# Binder design against cyclic pyranopterin monophosphate synthase

Part of this site is greasy and part is polar, and the two lie side by side. Target helices present isoleucines next to threonine, glutamine and lysine, while an aspartate waits on a nearby strand and flexible loops line the edge. A binder has to bury oil against oil without stranding charges. The target is a fungal cyclic pyranopterin monophosphate synthase, an enzyme of molybdenum cofactor biosynthesis, and the binder is a 91-residue helical minibinder. Everything here, structures and rankings alike, is computed by a model; nothing has been measured.

Target sequence: MVNVSTKPSTIRTAVAIGKIRIGCEAFKLVYANSMKKGDVLTVSQIAGINGAKQTGYIIPLCHPLLLSHISVDLRLEESDYSIEIISKVECEGKTGVEMEALTAVSIAALTVFDMCKSVTKNMVIENLRVIHKTGGKSGNLNSGPSNPNYNPLSNKSTPII

Starting binder: GEEEEFDEEIEELIKDLDPEEKKNVKQLIKLMKELNEKYGGGNPYLVFTKEEIKTIIRKTIRRYRIRKLRRRRRRRKHRHHHHRHHRRRRR

Predicted starting complex, target first:
Amino acid sequence: MVNVSTKPSTIRTAVAIGKIRIGCEAFKLVYANSMKKGDVLTVSQIAGINGAKQTGYIIPLCHPLLLSHISVDLRLEESDYSIEIISKVECEGKTGVEMEALTAVSIAALTVFDMCKSVTKNMVIENLRVIHKTGGKSGNLNSGPSNPNYNPLSNKSTPII
Amino acid sequence: GEEEEFDEEIEELIKDLDPEEKKNVKQLIKLMKELNEKYGGGNPYLVFTKEEIKTIIRKTIRRYRIRKLRRRRRRRKHRHHHHRHHRRRRR
Repeated sequence: MVNVSTKPSTIRTAVAIGKIRIGCEAFKLVYANSMKKGDVLTVSQIAGINGAKQTGYIIPLCHPLLLSHISVDLRLEESDYSIEIISKVECEGKTGVEMEALTAVSIAALTVFDMCKSVTKNMVIENLRVIHKTGGKSGNLNSGPSNPNYNPLSNKSTPII
Repeated sequence: GEEEEFDEEIEELIKDLDPEEKKNVKQLIKLMKELNEKYGGGNPYLVFTKEEIKTIIRKTIRRYRIRKLRRRRRRRKHRHHHHRHHRRRRR
């Protein structure tokens, strides 16, 4: 656990992404909002937000944080029958929020899995990573465009595995 | 009180939804309230604030509108195609 008692309190942000491949049959049901367990996209969004807020109780070396902003967005990708997930987390504090952003994506993906598993169990969660982080002395991380509001789900792109 | 005001705001947000859409939104709100009870230590809006609930519901409604527009465009193309075939077969 890193000692942060002497660090300044700043606005800290993190953006994480991930993908879950669900296959054609589950994809069609999610697209039509016809899955038996309900609205997959919205329930998974809800789960991801809850996951971000519970991170300090799940990851042993993460302290509980009061998050000032959290968004979780999910997008259907027809080219590979997947759901792409992006989280954005903000906190004013002395530690970064990348673990909260990663947990949000992870729990959203697990919730997609849970809601679709009656249709298929052959699902793959992949490409879980942080793509932006700001506000810490260890520097900003940008693995996409240098725009803090960058959202890769807002553009249609060629599938990348 | 504040709870009655929140309920009125929700009813205003969903007023133009069809009955199935209203049922779905109410189930989503119930889920979030259940999570608040489970993880909120007695605070009914600790995990999901009222503003967060409203934001999630607005995004959900937007998805419903987009899906309805796609269905209407598909039906117009199908109806137009049927009319052309019917006219040609009247010979």

The binder uses its helix 2, its helix 3 and the loop between them. In the starting model, binder Leu28, Leu31 and Met32 cover target Ile46, while binder Glu52 and Lys59 form salt bridges with target Lys53 and Asp73. Each design below makes one change to the reference, meaning the best design so far, and a change is carried forward only if it ranks higher.

## Isoleucine 56 to glutamine

Binder Ile56, on helix 3, packs against target Ile46 and Ile49. The change swaps a greasy side chain for a polar one of moderate length. This design ranks lower than the starting binder, which stays the reference. Gln56 gains a hydrogen bond to target Gln45 and still touches Ile49, but contact with Ile46 is gone, both its own and that of binder Leu31. Probably the new bond does not repay a polar amide placed among isoleucines.

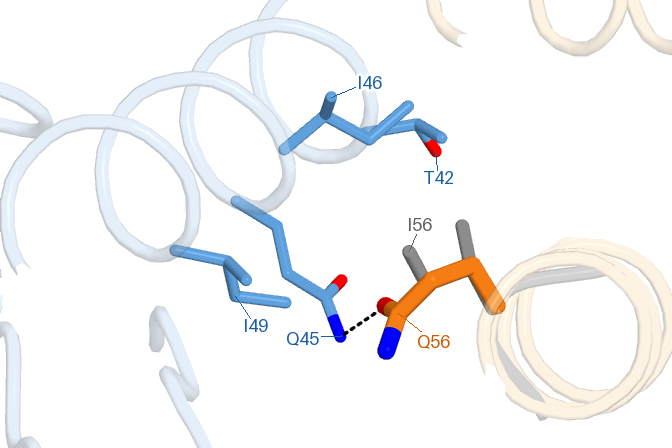
Isoleucine 56 to glutamine, with the old side chain gray, the new one orange and target Thr42, Gln45, Ile46 and Ile49 blue. These views use one predicted model apiece and draw its polar contacts as dashes; the text follows the consensus of the predictions, so the two can differ.

## Phenylalanine 48 to glutamate

Binder Phe48 sits in the loop before helix 3, its ring against target Ile46, Ile49 and Asn50. Glutamate replaces the ring with a negative charge. The design falls far behind in the prediction, and the reference is unchanged. Glu48 holds on to nothing on the target, and a new hydrogen bond from binder Tyr64 to target Asp39 does not make up for it. A carboxylate likely pays too much to sit beside isoleucines.

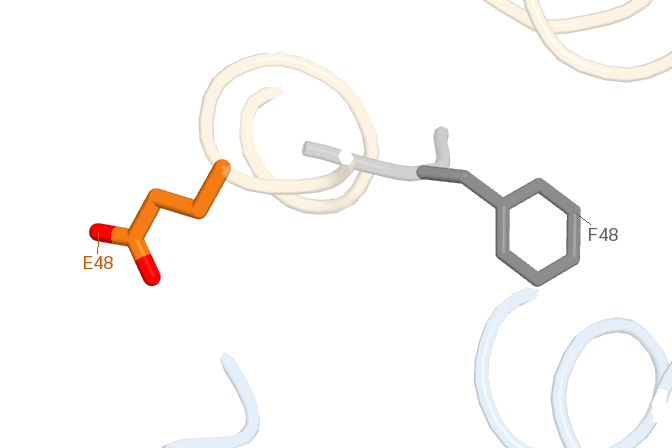
Phenylalanine 48 to glutamate, with the old binder laid onto the new pose and no target residue close enough to be drawn.

## Arginine 63 to tryptophan

Binder Arg63, on helix 3, does two jobs: it packs on target Leu41 and hydrogen-bonds to target Thr42. Tryptophan offers a large aromatic surface instead of a long charged chain. It ranks far lower, so Arg63 stays. The model does not place this variant reliably, so its contacts cannot be read. Loss of the positive charge is one plausible cause.

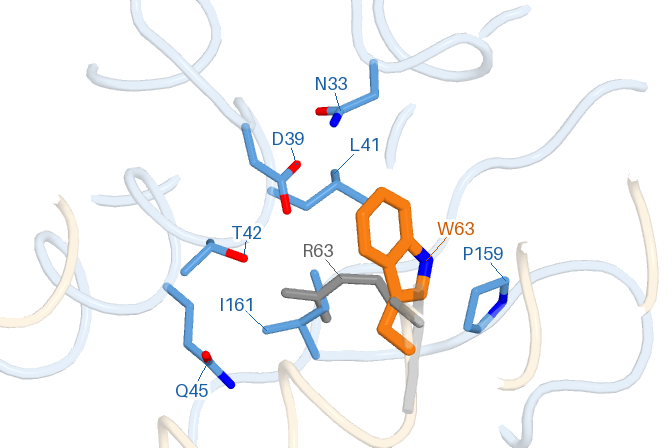
Arginine 63 to tryptophan, with target Asn33, Asp39, Leu41, Thr42, Gln45, Pro159 and Ile161.

## Arginine 63 to tyrosine

The same arginine, with the same contacts to target Leu41 and Thr42, now becomes tyrosine, which is aromatic but keeps a hydroxyl. The predicted drop is again large, and the reference stands. Here too the modelled pose is unreliable. If the ranking holds, a hydroxyl on a ring is no substitute for arginine's charged, flexible chain.

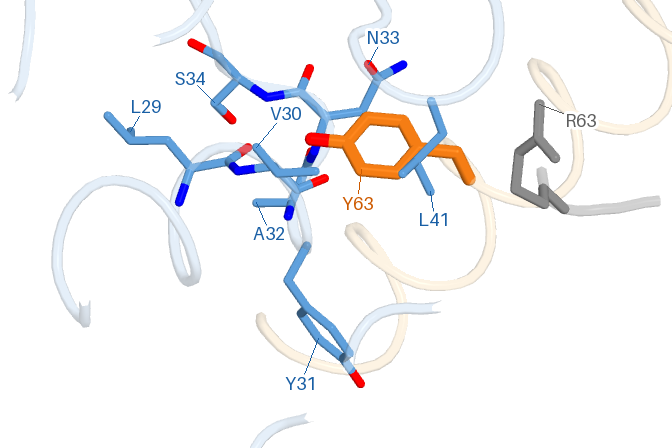
Arginine 63 to tyrosine, laid onto the earlier design's pose, with target Leu29, Val30, Tyr31, Ala32, Asn33, Ser34 and Leu41.

## Arginine 67 to proline

Binder Arg67 lies one turn further along helix 3 and packs on target Asn33. Proline is short, uncharged and rigid. The design comes out behind, and the reference is kept. Pro67 makes no lasting contact with the target. Proline also fits poorly inside a helix, so the change may disturb the binder itself as well as remove a contact.

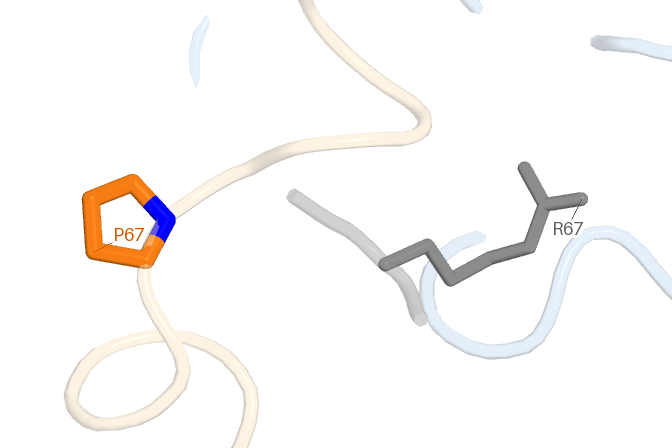
Arginine 67 to proline, with the old binder laid onto the new pose and no target residue close enough to be drawn.

## Arginine 63 to phenylalanine

Arg63 changes once more, this time to a plain aromatic ring with no polar group to meet target Thr42, though it could in principle still cover Leu41. It ranks far below the reference, which does not move. The pose is once more too uncertain to interpret. The result fits the idea that this position needs arginine's charge.

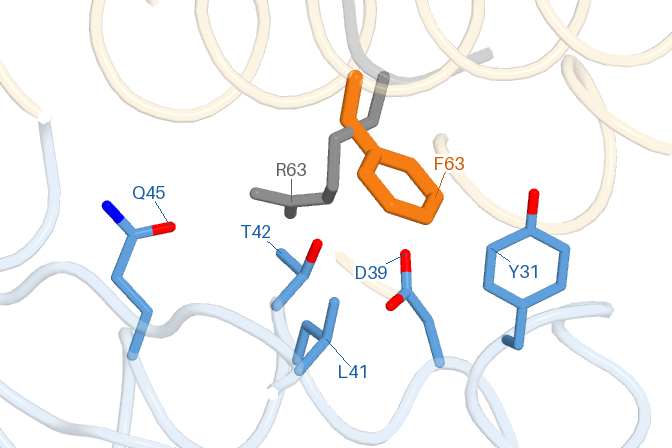
Arginine 63 to phenylalanine, laid onto the earlier design's pose, with target Tyr31, Asp39, Leu41, Thr42 and Gln45.

## Leucine 28 to lysine

Binder Leu28, on helix 2, packs on target Thr42 and Ile46. Lysine is longer and charged. This change is expected to hurt, and leucine remains. The whole binder shifts: Lys28 reaches target Gln45 and Ile161 and keeps Thr42, but Ile46 is lost. So are the Lys59 salt bridge to Asp73 and the Thr60 hydrogen bond to Thr42. A charge beside Ile46 is probably unwelcome.

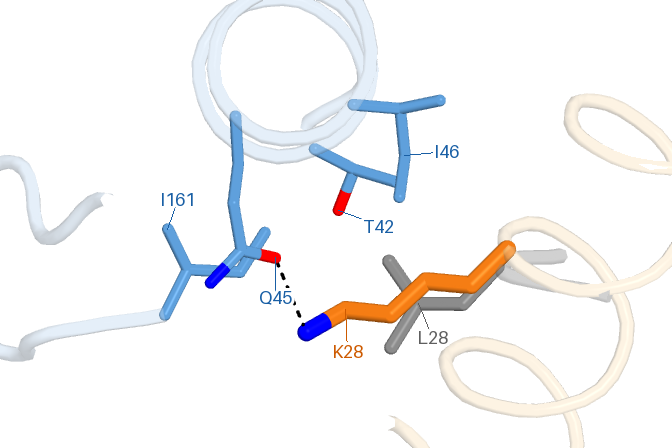
Leucine 28 to lysine, with the old binder laid onto the new pose and target Thr42, Gln45, Ile46 and Ile161.

## Methionine 32 to leucine

Binder Met32, on helix 2, packs on target Ile46. Leucine is also greasy, but shorter and branched. The design ranks lower, and methionine stays in the reference. Leu32 still meets Ile46, while neighboring Leu31 loses it. The difference may lie in shape rather than greasiness, though the contacts give only a small clue.

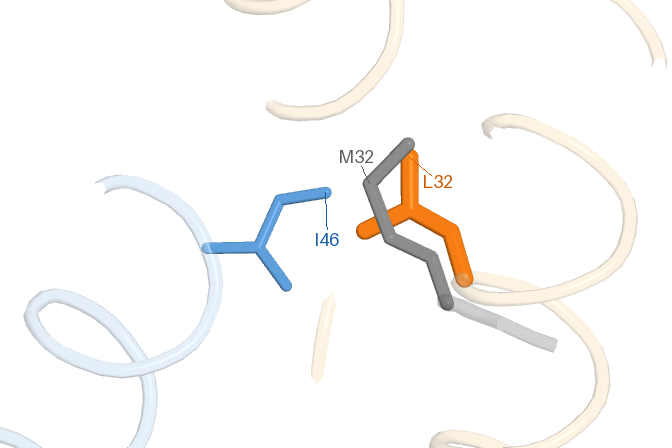
Methionine 32 to leucine, with target Ile46.

## Lysine 59 to tyrosine

Binder Lys59, on helix 3, forms a salt bridge with target Asp73. Tyrosine removes the positive charge and brings a ring. The prediction puts this design behind the reference, which keeps its lysine. Tyr59 merely grazes target Gln45, although binder Tyr64 picks up a hydrogen bond to Asp39. Leaving Asp73 without its charged partner is the likely cost.

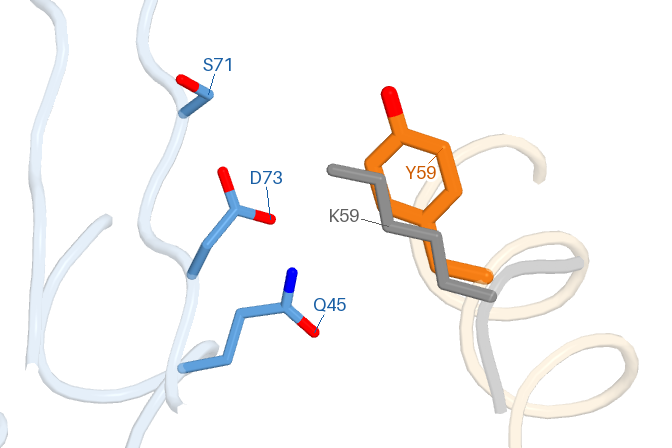
Lysine 59 to tyrosine, with target Gln45, Ser71 and Asp73.

## Leucine 28 to isoleucine

Leu28, which touches target Thr42 and Ile46, now becomes isoleucine, a greasy residue of equal size but different branching. The ranking is essentially level, so the reference is left alone. Ile28 keeps Thr42 and gives up Ile46, while binder Tyr64 gains a hydrogen bond to Asp39. Retained greasiness probably explains why so little changes.

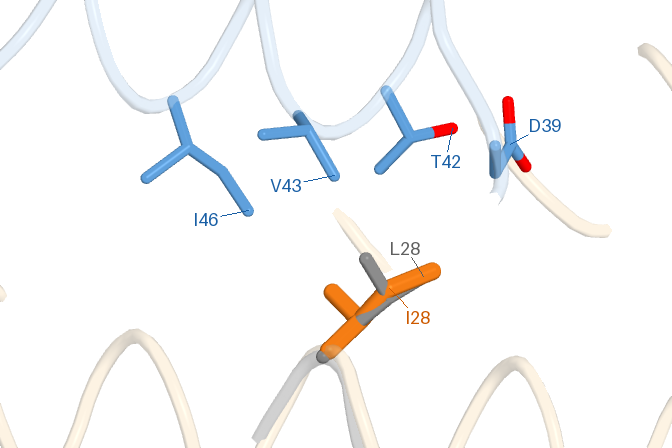
Leucine 28 to isoleucine, with target Asp39, Thr42, Val43 and Ile46.

## Valine 47 to isoleucine

Binder Val47, in the loop, holds target Lys53 through a hydrogen bond from its own backbone. Isoleucine adds one carbon to the side chain. The two designs rank about the same, and valine stays. The backbone bond persists, and the larger side chain now packs on target Asn50. That extra contact seems to be worth little.

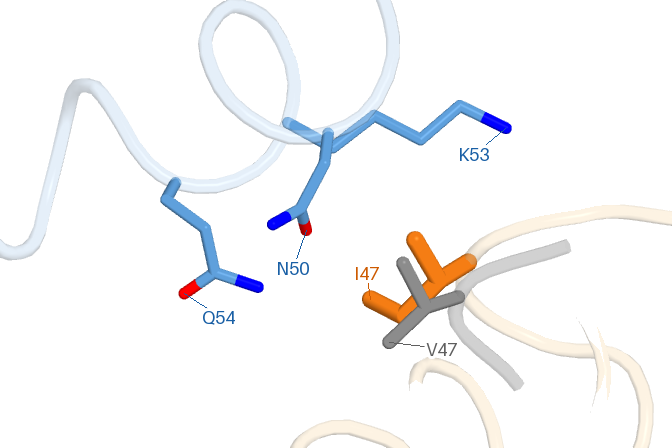
Valine 47 to isoleucine, with target Asn50, Lys53 and Gln54.

## Tyrosine 45 to arginine

Binder Tyr45, in the same loop, has no lasting contact with the target. Arginine trades the ring for a long charged chain. This design ranks higher and becomes the new reference. Arg45 packs on target Pro64, Leu65 and Leu66. Nearby, Asn43 gains a hydrogen bond to Tyr57, and Leu46 packs on Lys53 and Gln54. Contact with a previously untouched target loop is the likely benefit, perhaps shared with those neighbors.

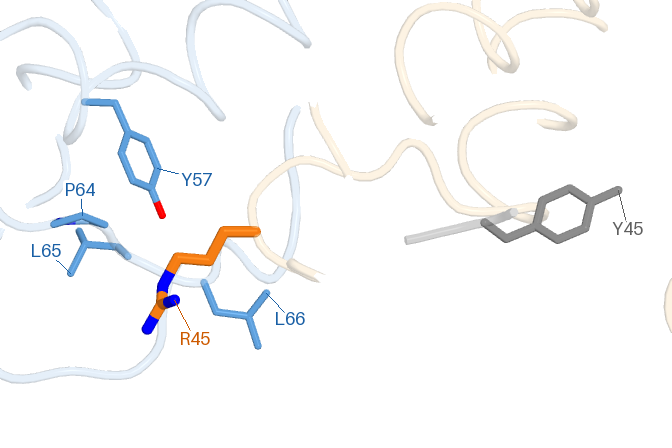
Tyrosine 45 to arginine, with the old binder laid onto the new pose and target Tyr57, Pro64, Leu65 and Leu66.

## Isoleucine 56 to valine

With Arg45 in place, binder Ile56 still packs on target Ile46 and Ile49. Valine is equally greasy but one carbon smaller. The design comes out ahead, and Val56 joins Arg45 in the reference. Val56 keeps Ile46 but lets go of Ile49, so the contacts do not explain the gain. A slimmer side chain may simply fit with less crowding.

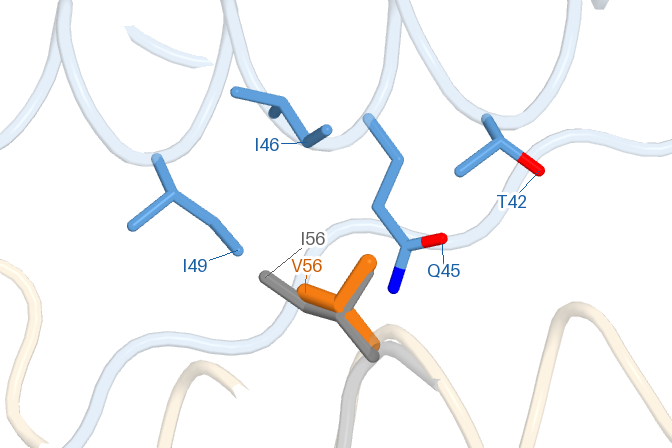
Isoleucine 56 to valine, with target Thr42, Gln45, Ile46 and Ile49.

## Arginine 90 to phenylalanine

Binder Arg90 is in the loose tail and has no lasting contact with the target. Phenylalanine replaces its charge with a ring. The ranking hardly moves, and the reference stays. Phe90 does not engage the target either. Elsewhere Arg67 gains packing on target Ile161 and Leu28 loses Ile46. A residue away from the interface would be expected to matter little.

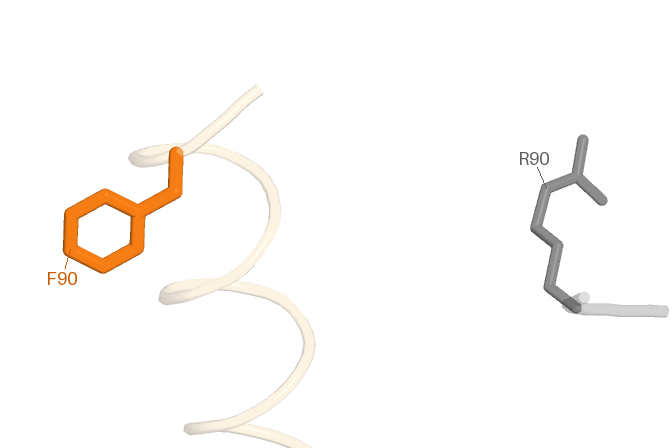
Arginine 90 to phenylalanine, with the old binder laid onto the new pose and no target residue close enough to be drawn.

## Arginine 45 to isoleucine

Arg45 now packs on target Pro64, Leu65 and Leu66. Isoleucine drops the charge and offers a short greasy side chain. The outcome is a near tie, so arginine stays. Ile45 packs on the same three residues, which suggests that contact with this loop matters more here than charge.

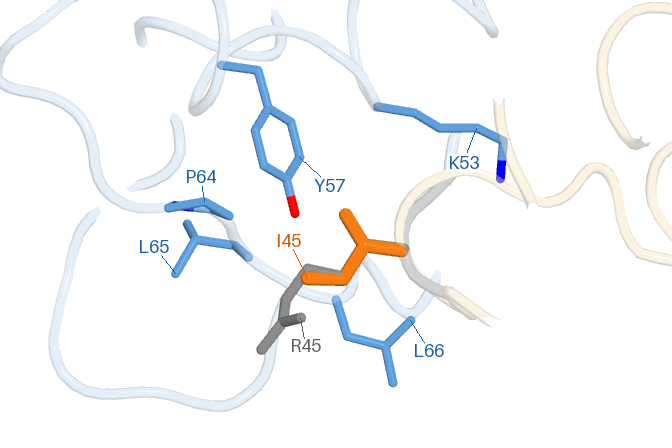
Arginine 45 to isoleucine, with target Lys53, Tyr57, Pro64, Leu65 and Leu66.

## Methionine 32 to leucine, beside Arg45 and Val56

The earlier change at Met32, which packs on target Ile46, returns in the updated reference. It ranks far lower this time, and methionine is kept. Leu32 still touches Ile46, but binder Leu28 and Leu31 both lose it, and Tyr39 loses target Gln54. Methionine's longer, more flexible chain may suit this crowded spot better.

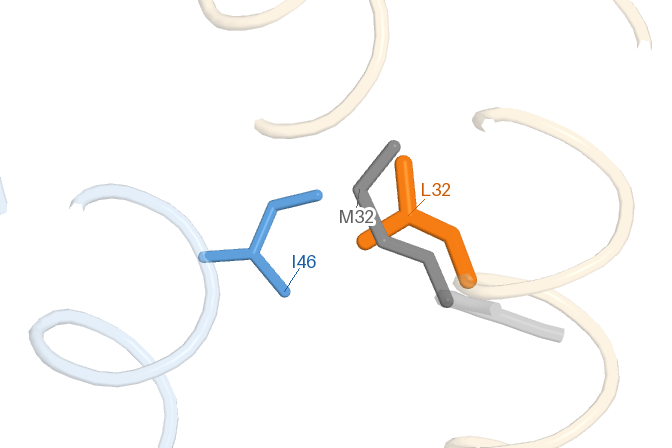
Methionine 32 to leucine in the updated reference, with target Ile46.

## Phenylalanine 48 to glutamine

Phe48 now packs on target Ile46, Ile49, Asn50 and Lys53. Glutamine is polar but, unlike glutamate, uncharged. The predicted loss is large, and the reference keeps its ring. Gln48 only skims those four residues, and binder Arg67 loses a hydrogen bond to the backbone of target Val30. Without a charge to blame, the missing greasy ring is the likelier cause.

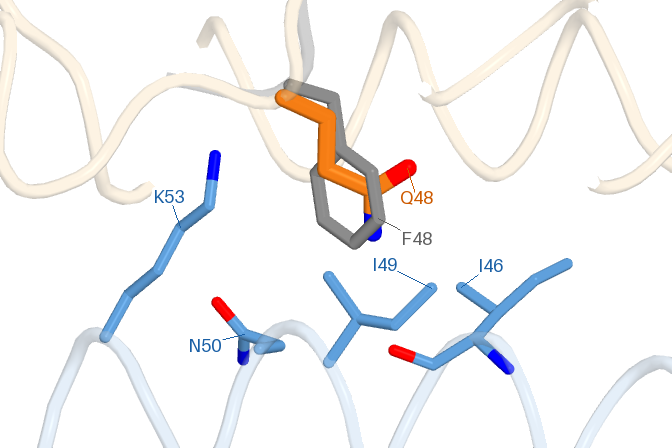
Phenylalanine 48 to glutamine, with target Ile46, Ile49, Asn50 and Lys53.

## The best design

The top-ranked design carries two changes from the start, tyrosine 45 to arginine and isoleucine 56 to valine.

Final binder: GEEEEFDEEIEELIKDLDPEEKKNVKQLIKLMKELNEKYGGGNPRLVFTKEEIKTVIRKTIRRYRIRKLRRRRRRRKHRHHHHRHHRRRRR

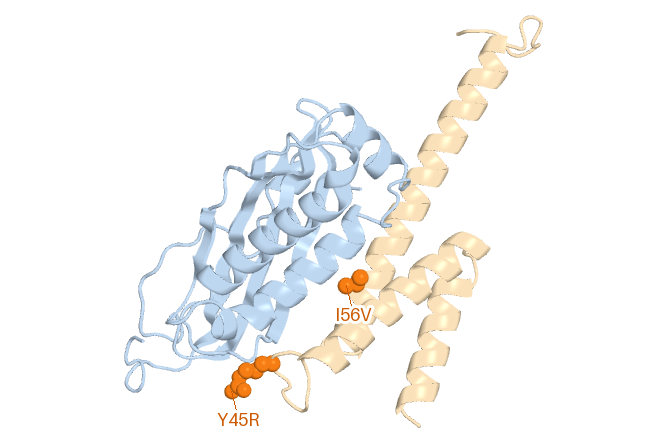
The whole final complex, target pale blue and binder pale orange, with the changed side chains at positions 45 and 56 as orange spheres.

## What this target wants from a binder

The predictions favor a greasy patch over target Ile46. Binder position 48 carries much of it and wants phenylalanine; both polar replacements rank far lower. Position 28 accepts leucine or isoleucine but not lysine. Position 32 prefers methionine to leucine in both backgrounds. Position 56 does best with valine, ahead of isoleucine, while glutamine ranks below isoleucine.

Around that patch, the predictions favor long, positively charged side chains. Arginine at 63 outranks all three aromatic replacements by a wide margin, though their unreliable poses leave the reason open. Lysine at 59 suits target Asp73. Arginine at 67 is better than proline, a single test that cannot separate lost contact from a disturbed helix.

The loop needs contact more than any one chemistry. At 45, arginine and isoleucine both reach target Pro64, Leu65 and Leu66 and rank alike, and arginine beats tyrosine. At 47, valine and isoleucine are equivalent, since the backbone does the bonding. Position 90 appears free to vary. What to avoid, on these predictions, is polarity or charge against the isoleucines, aromatic rings in place of Arg63, and the loss of the lysine that faces Asp73.